# A Helical Minibinder at a Tyrosine-Bearing Surface

A tyrosine stood out from the largely aliphatic, helical site on the target, a DUF6457 domain-containing protein from Citricoccus. An 86-residue minibinder lay against this site, and each step made changes to the parent sequence, the best binder so far. All structures and binding outcomes came from a computer model's assessment of predicted interfaces, and none was measured.

Target sequence: MPENSTTDSHSTEPRAGEVAAGTRHSPQHHQQDIPGLAAWLDVVAGELGLPASVVLPDPVLDVARDVAHGVLRPGAPTSTYLIGVAVGLQLAGQERTAEEISGLVDRLSARVQDLALGYDPAGGEG

Starting binder: MKRSSDDDDDWDEQIEEAIEVLAALIKQTIKLLKKNSNNDGGGRIKDVVKFALLFAAAAFAAFGAADNGGEELEKLFKEAVKLLKS

The predicted pose of the binder on its target:
């Protein structure tokens, strides 16, 4: 019998791949999969009275990274703040499934990422 | 034209700017919550603020901006949460 029933383990399977060099963490590089981030955001969502289904860190982090690199770093948290405003405006007073909320977040995030990738601060030729 | 100067140390300064801008946005959000706490629009404002704060918290945590500026943001965040619960 092939044992698929060991652990859940959709996470990184090769916990043995310690190519991590063993040195201390690099100069504060924050990966998108920050340890504990999802748990922290679950706490935040609970404090705000939001369901766990709206805890969607990946698209938000992608926007923040693309804005920081394509526009300017202070835009990263502020752009994600504005995306949250837009999501809240469209969801206010309506019940939506987790899929509808995720789709809205993905669409708004993608549009902001497109703006950031095409941004030219010199007002140049495009 | 980007100033392609070395940005290694500028990263920390830009994070501090981002913290200050975000703090200003949260302060305005708190003012709106206080102004609209009794109006029908207050419920809609609360929904907007909830999502805005959640997304800002995600970006803030991901950027590692938890140093000194993070304390100010945390205090403003907690004040906004109290208004949302009232």
């Amino acid at each position: 019998m092939p044992e698929n029933s060991t652990t859940d383990s959709h996470s990184t399977e090769p916990r043995a791949g310690e190519v991590a060099a063993g040195t201390r963490h690099s100069p504060q590089h924050h990966q998108q999969d920050i340890p504990g981030l999802a748990a922290w955001l679950d706490v935040v969502a609970g404090e705000l009275g939001l369901p766990a289904s709206v805890v969607l860190p990946d698209p938000v982090l992608d926007v923040a990274r693309d804005v920081a690199h394509g526009v300017l770093r202070p835009g990263a948290p502020t752009s994600t703040y504005l995306i949250g405003v837009a999501v809240g405006l469209q969801l206010a007073g309506q019940e939506r499934t987790a899929e509808e909320i995720s789709g809205l977040v993905d669409r708004l995030s993608a549009r902001v990422q497109d703006l950031a990738l095409g941004y030219d601060p010199a007002g140049g030729e495009g | 034209m980007k100033r392609s100067s070395d940005d290694d140390d500028d990263w920390d300064e830009q994070i501090e700017e981002a913290i200050e801008v975000l703090a200003a946005l949260i302060k305005q959000t708190i003012k709106l919550l206080k102004k609209n706490s009794n109006n029908d629009g207050g419920g809609r404002i609360k929904d907007v603020v909830k999502f805005a704060l959640l997304f800002a918290a995600a970006a803030f945590a991901a950027f590692g901006a938890a140093d000194n500026g993070g304390e100010e943001l945390e205090k403003l965040f907690k004040e906004a949460v109290k208004l949302l619960k009232s």

The binder's first helix ran past the target's Arg73, Pro74 and Tyr81. Its second covered the broad nonpolar surface, and its third reached the target's Val44 and Glu47.

## The end of helix 2 and the tyrosine

Step 1 combined p.Lys2Asn, p.Thr29Asp, p.Ala58Ile and p.Ala62Ile, and predicted binding was stronger. Ile58 kept alanine's contacts with the target's Leu41 and Val60 and added Pro57 and Leu61, while Ile62 extended from Leu61 to Ala64. Asp29 preserved the hydrogen bond to target Tyr81, and position 2 made no lasting contact. Fuller nonpolar packing was a plausible cause, although no change was tested alone. All four entered the parent sequence.

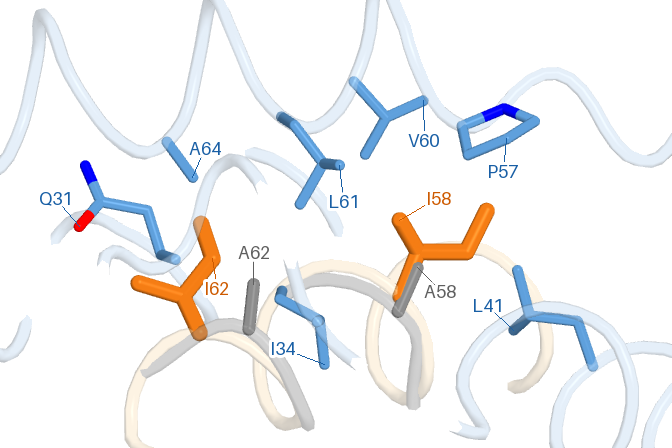
The p.Ala58Ile and p.Ala62Ile changes near target Leu41, Pro57, Val60, Leu61 and Ala64, with old side chains gray, new ones orange and target residues blue. In every panel, a dashed line is a polar contact in that particular model; the text follows the consensus of the predictions, so the two can differ.

In step 2, p.Met1Phe with p.Leu25Glu underperformed in silico. Position 1 stayed clear of the target, and Glu25 lay against target Tyr81 as leucine had. The contacts offered no clear explanation, though a carboxylate may have suited the aromatic ring less well.

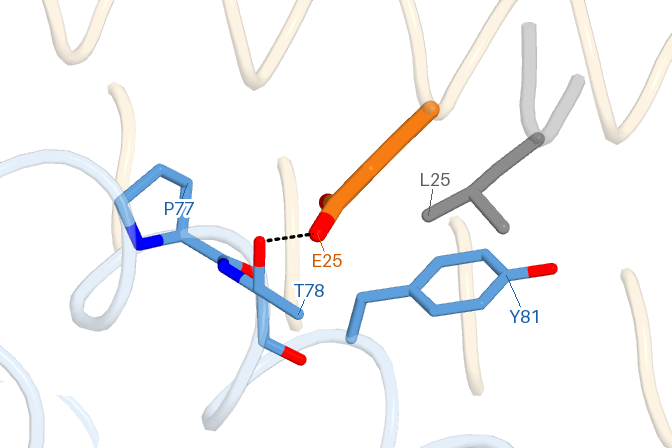
The p.Leu25Glu change beside target Pro77, Thr78 and Tyr81.

## The central face of helix 2

Step 3, p.Ala52Lys with p.Ala59Arg, was predicted to weaken binding greatly. Ala52 had rested on the target's Tyr81 and Val85, and Ala59 on Pro77 and Thr80. The variant could not be placed reliably, perhaps because long, charged side chains did not fit where methyl groups had sat.

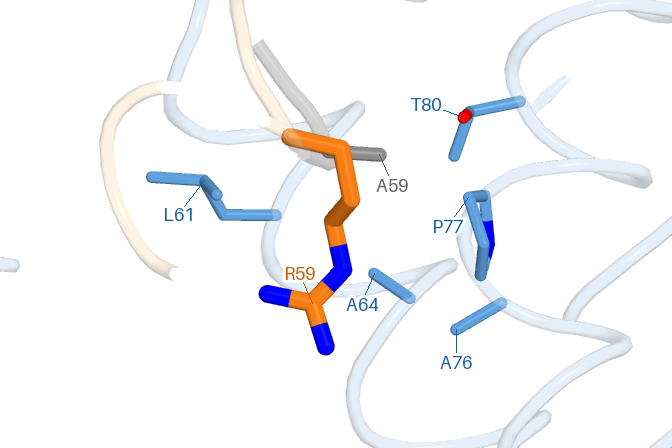
The p.Ala59Arg change near target Ala76, Pro77 and Thr80.

The calculation disfavored step 4, p.Phe55Leu with p.Phe63Leu. In the parent sequence, Phe55 spanned the target's Val60, Thr80, Ile83, Gly84 and Val105, and Phe63 met Arg73 and Pro77. No trustworthy complex emerged. Leucine retained the nonpolar character, so the loss of ring size or shape may have mattered.

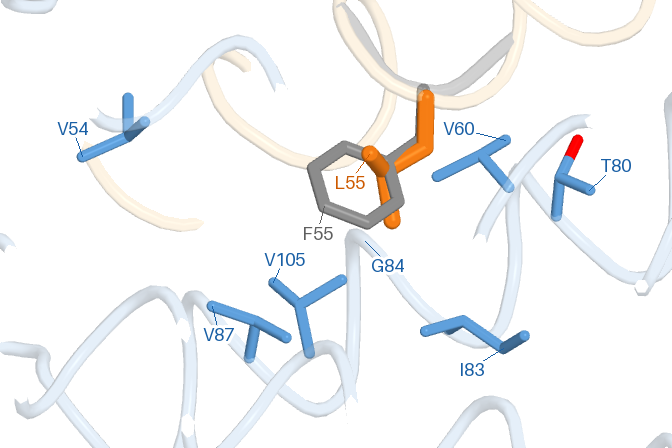
The p.Phe55Leu change among target Val60, Thr80, Ile83, Gly84 and Val105.

With p.Asp29Val, p.Leu53Ile, p.Phe55His and p.Ala59Val, step 5 was predicted to bind worse. Valine could not repeat Asp29's hydrogen bond to target Tyr81, and Ile53 altered the shape presented to target Leu48. His55 brought polarity to a greasy pocket, and Val59 added bulk near target Pro77. The binding arrangement was uncertain, and any of these could have contributed.

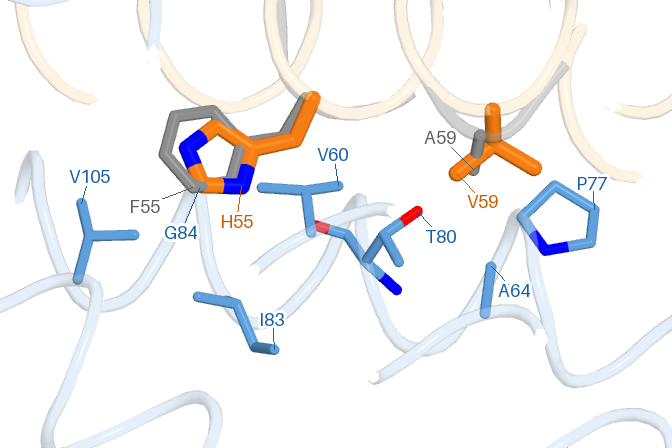
The p.Phe55His and p.Ala59Val changes near target Val60, Pro77, Thr80 and Ile83.

Step 6 brought p.Gln14Glu, p.Leu25Ser, p.Asp47Glu and p.Ala52Gln, and predicted binding was far weaker. Gln14 had hydrogen-bonded to the backbone of target Arg73, Asp47 had touched target Ala92, and Leu25 and Ala52 had both met target Tyr81. The model found no dependable placement. Shrinking one neighbor of the tyrosine while enlarging another may have spoiled the fit.

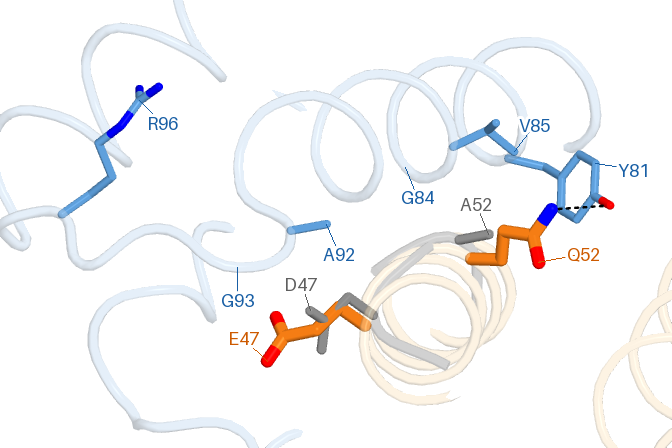
The p.Ala52Gln and p.Asp47Glu changes near target Tyr81, Val85 and Ala92.

In step 7, p.Asp47Glu with p.Phe51Tyr left predicted binding about the same. Glu47 only grazed the target around Ala92. Tyr51 kept phenylalanine's contacts with the target's Leu50, Val54, Gly84, Val87, Gly88 and Leu91, suggesting that either ring could cover this patch. Neither change was retained.

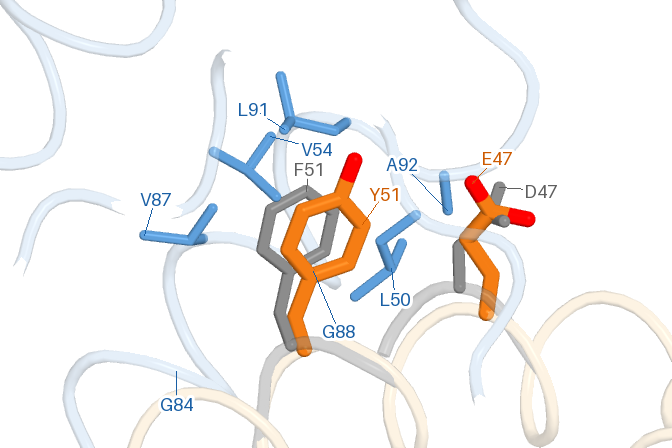
The p.Phe51Tyr and p.Asp47Glu changes near target Leu50, Val87, Leu91 and Ala92.

Step 8 tested p.Ala52Glu alone, and it was predicted to weaken binding. Alanine's snug seat on the target's Tyr81 and Val85 gave way to an uncertain complex. Here the loss belonged to one position, where glutamate was probably too large, too polar or both.

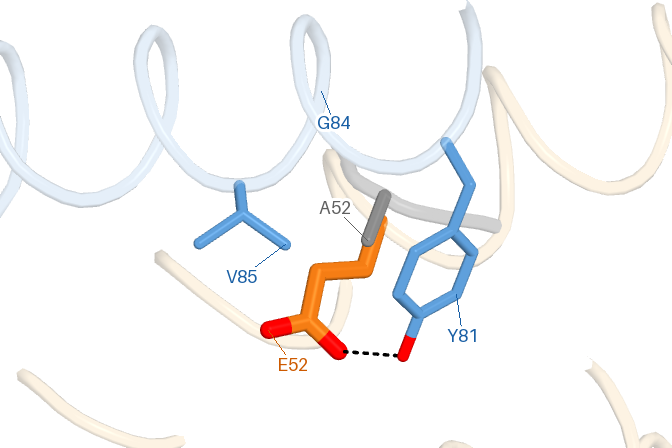
The p.Ala52Glu change facing target Tyr81, Gly84 and Val85.

Step 9, comprising p.Gln14Asn, p.Ala52Tyr, p.Ala57Val and p.Ala59Val, underperformed badly in silico. It shortened the partner of target Arg73 and enlarged alanines that had faced the target's Tyr81, Val44 and Pro77, respectively. No convincing arrangement resulted. Every larger residue at binder position 52, charged or neutral, had now accompanied a loss, which suggested limited room.

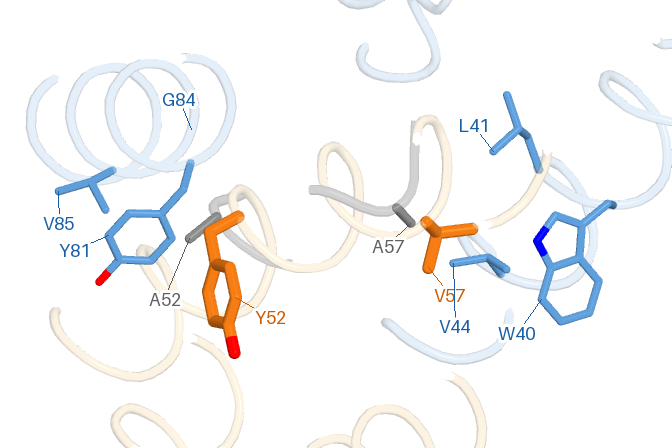
The p.Ala52Tyr and p.Ala57Val changes near target Val44, Tyr81 and Val85.

## The hydrophobic core and its flanks

Predicted binding was weaker in step 10, which made p.Gln14Phe, p.Leu25Met, p.Leu54Glu and p.Ile58Val. Phe14 lost the hydrogen bond to target Arg73, although the binder's Glu13 and Glu17 formed salt bridges with that arginine. Met25 additionally reached target Thr78. Glu54 hydrogen-bonded to the backbone of target Ala45 but placed a charge against Leu50 and Val54, while Val58 lost the target's Leu41 and Pro57. The new contacts apparently did not make up for poorer nonpolar packing.

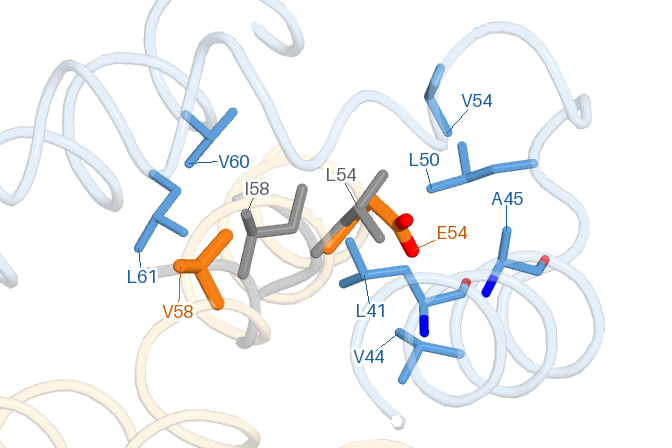
The p.Leu54Glu and p.Ile58Val changes near target Leu41, Ala45, Leu50, Val54 and Val60.

Step 11 isolated p.Phe51Tyr, to which the calculation was essentially indifferent. The ring covered the same target patch, including Leu50, Val87 and Leu91, and the hydroxyl brought no evident benefit. The parent sequence kept phenylalanine.

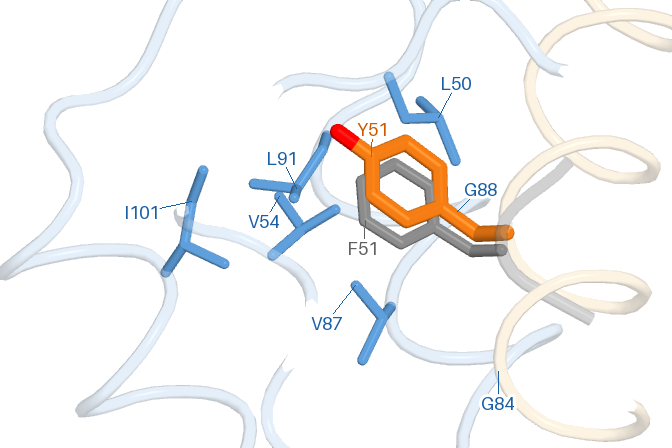
The p.Phe51Tyr change among target Leu50, Val54, Val87 and Leu91.

Together, p.Arg44Leu, p.Val48Met, p.Leu54Asp and p.Ala56Ser were strongly disfavored by the calculation in step 12. Arg44 had touched the target's Ala92, Val48 its Val85, Gly88 and Leu89, and Ala56 its Tyr81. The variant's position on the target was unresolved. Asp54 was one suspect, since it again put an acid where leucine had met the target's Leu50, Val54 and Val55.

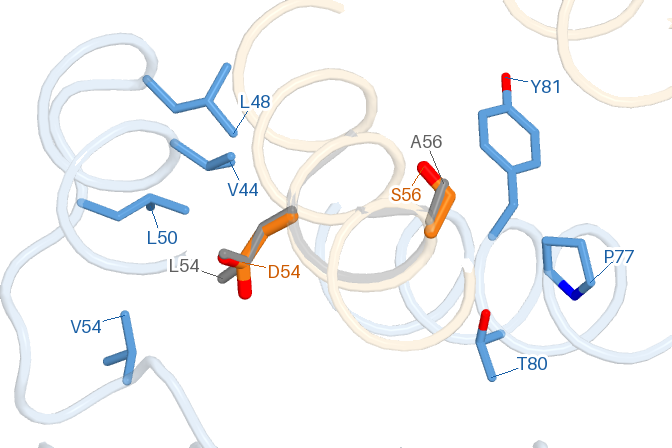
The p.Leu54Asp and p.Ala56Ser changes near target Leu50, Val54 and Tyr81.

Step 13 introduced p.Leu25Ile, p.Lys50Leu, p.Ile58Val and p.Val81Ile, and was predicted to bind much worse. Lys50 had lain along the target's Leu48 and Leu50, while the binder's Val81 had only skimmed target Glu47 and Leu48. Ile25 reshaped a contact with target Tyr81, and Val58 trimmed a well-packed side chain. With no reliable complex, the size of the loss from such mostly conservative changes went unexplained.

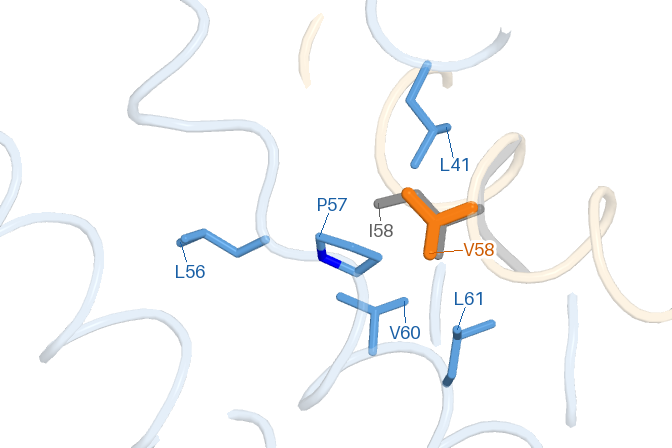
The p.Ile58Val change among target Leu41, Pro57, Val60 and Leu61.

For step 14, p.Gln14Leu with p.Phe55Val, predicted binding fell sharply. Leucine lacked the amide with which Gln14 had bonded to target Arg73, and valine probably underfilled the pocket around target Ile83 and Val105. As with the other replacements of Phe55, none made alone, the model could not settle on a complex.

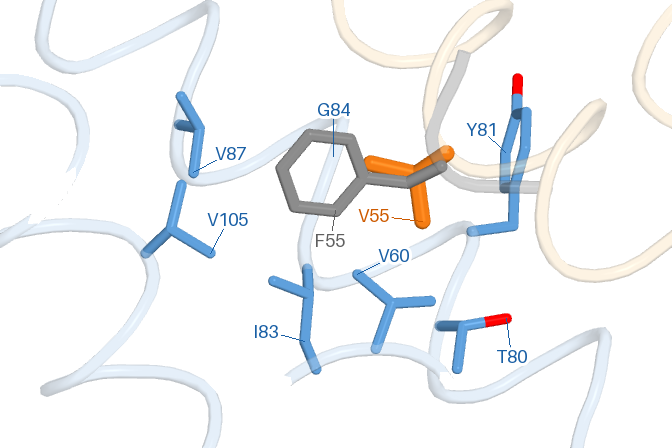
The p.Phe55Val change among target Val60, Thr80, Ile83 and Val105.

## Around the target's Pro77 and Arg73

Step 15 consisted of p.Ala59Gly, which was predicted to strengthen binding greatly. Alanine had pressed on the target's Pro77 and Thr80, whereas glycine merely brushed them. The binder's Phe55, Phe60 and Ile62 gained contacts with the target's Val87, Pro77 and Ala76, respectively, although Ala57 left Val44 and Ile62 left Leu61. Glycine usually costs helix stability, but removing the methyl may have let the helices settle closer, consistent with the losses that accompanied arginine and valine here. Gly59 joined the parent sequence.

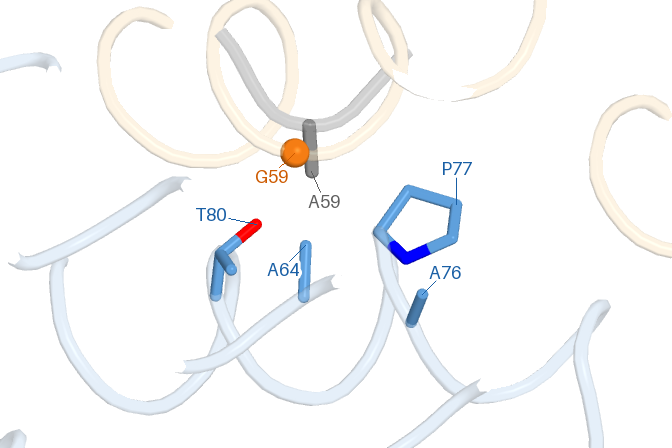
The p.Ala59Gly change opposite target Ala64, Ala76, Pro77 and Thr80.

In step 16, p.Gln14Asp with p.Asp47Gln outperformed the parent sequence in silico. Asp14 kept its packing on the target's Arg73 and Pro74 and added a salt bridge to the arginine. Position 47 remained marginal, near target Ala92. The charge pair was the likelier cause, though it was not isolated, and both changes were carried forward.

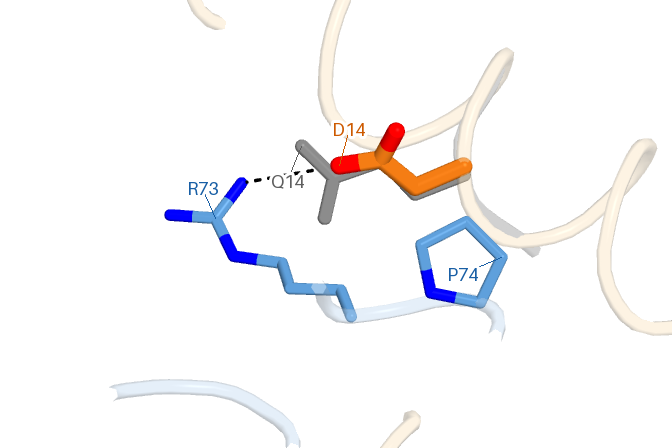
The p.Gln14Asp change beside target Arg73 and Pro74.

Step 17, p.Glu17Val with p.Ala56Thr, made little difference to predicted binding. Val17 met target Pro74 as glutamate had, and Thr56 traded alanine's packing on target Tyr81 for glancing contacts with Pro77, Thr80 and Tyr81. Small gains and losses nearby may have canceled, and the parent sequence stood.

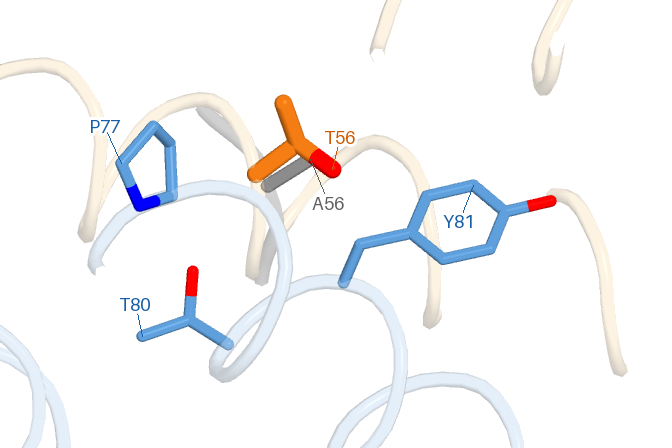
The p.Ala56Thr change near target Pro77, Thr80 and Tyr81.

Step 18 paired p.Asp14Asn with p.Leu25Asn and was predicted to bind worse. Asn14 still touched the target's Arg73 and Pro74 but lost the salt bridge, while Asn25 offered target Tyr81 a polar partner in place of leucine. The result supported a role for the charge pair without separating the two effects.

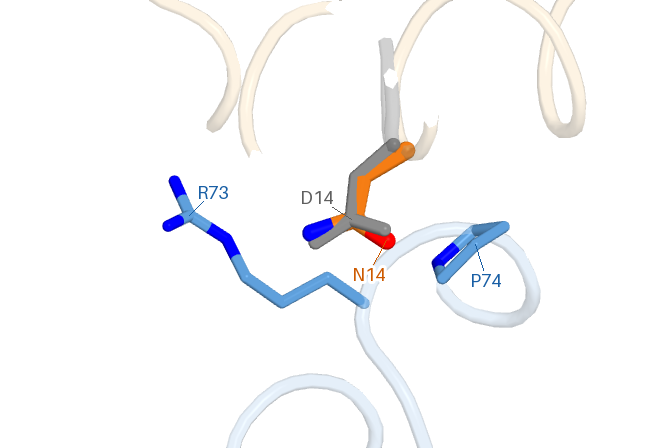
The p.Asp14Asn change beside target Arg73 and Pro74.

## The whole interface

The best design came from step 16 and carried p.Lys2Asn, p.Gln14Asp, p.Thr29Asp, p.Asp47Gln, p.Ala58Ile, p.Ala59Gly and p.Ala62Ile. Its interface was modelled with confidence, and predicted binding was far stronger than at the start.

Final binder: MNRSSDDDDDWDEDIEEAIEVLAALIKQDIKLLKKNSNNDGGGRIKQVVKFALLFAAIGFAIFGAADNGGEELEKLFKEAVKLLKS

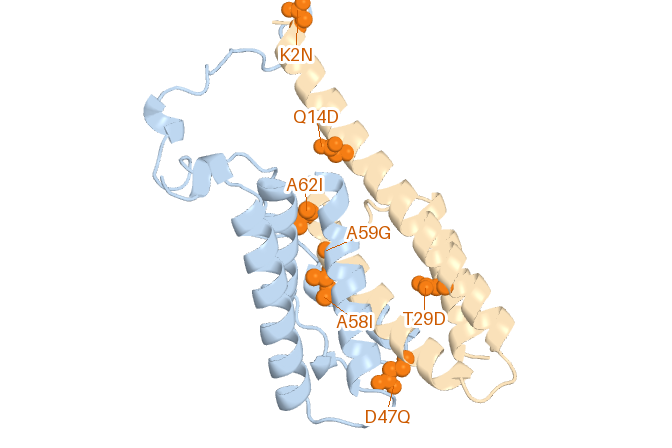
The final complex, with the target pale blue, the binder pale orange and side chains that differ from the start as orange spheres.

The predictions favored a second helix with large nonpolar side chains interspersed with very small ones. On the binder, that meant phenylalanine or tyrosine at 51, phenylalanine at 55 and 63, leucine at 54, and isoleucine at 58 and 62, though most of this evidence came from combined changes. Single changes supported glycine over alanine at 59, opposite target Pro77 and Thr80, and alanine over glutamate at 52.

Along the first helix, the favored design offered Asp14 to the target's Arg73, and both Leu25 and a hydrogen-bonding Asp29 to its Tyr81. Binder positions 17 and 47 appeared more permissive. The predictions argued against bulk at 52 or 59, smaller side chains at 55 or 58, an acid at 54, and polar residues at 25.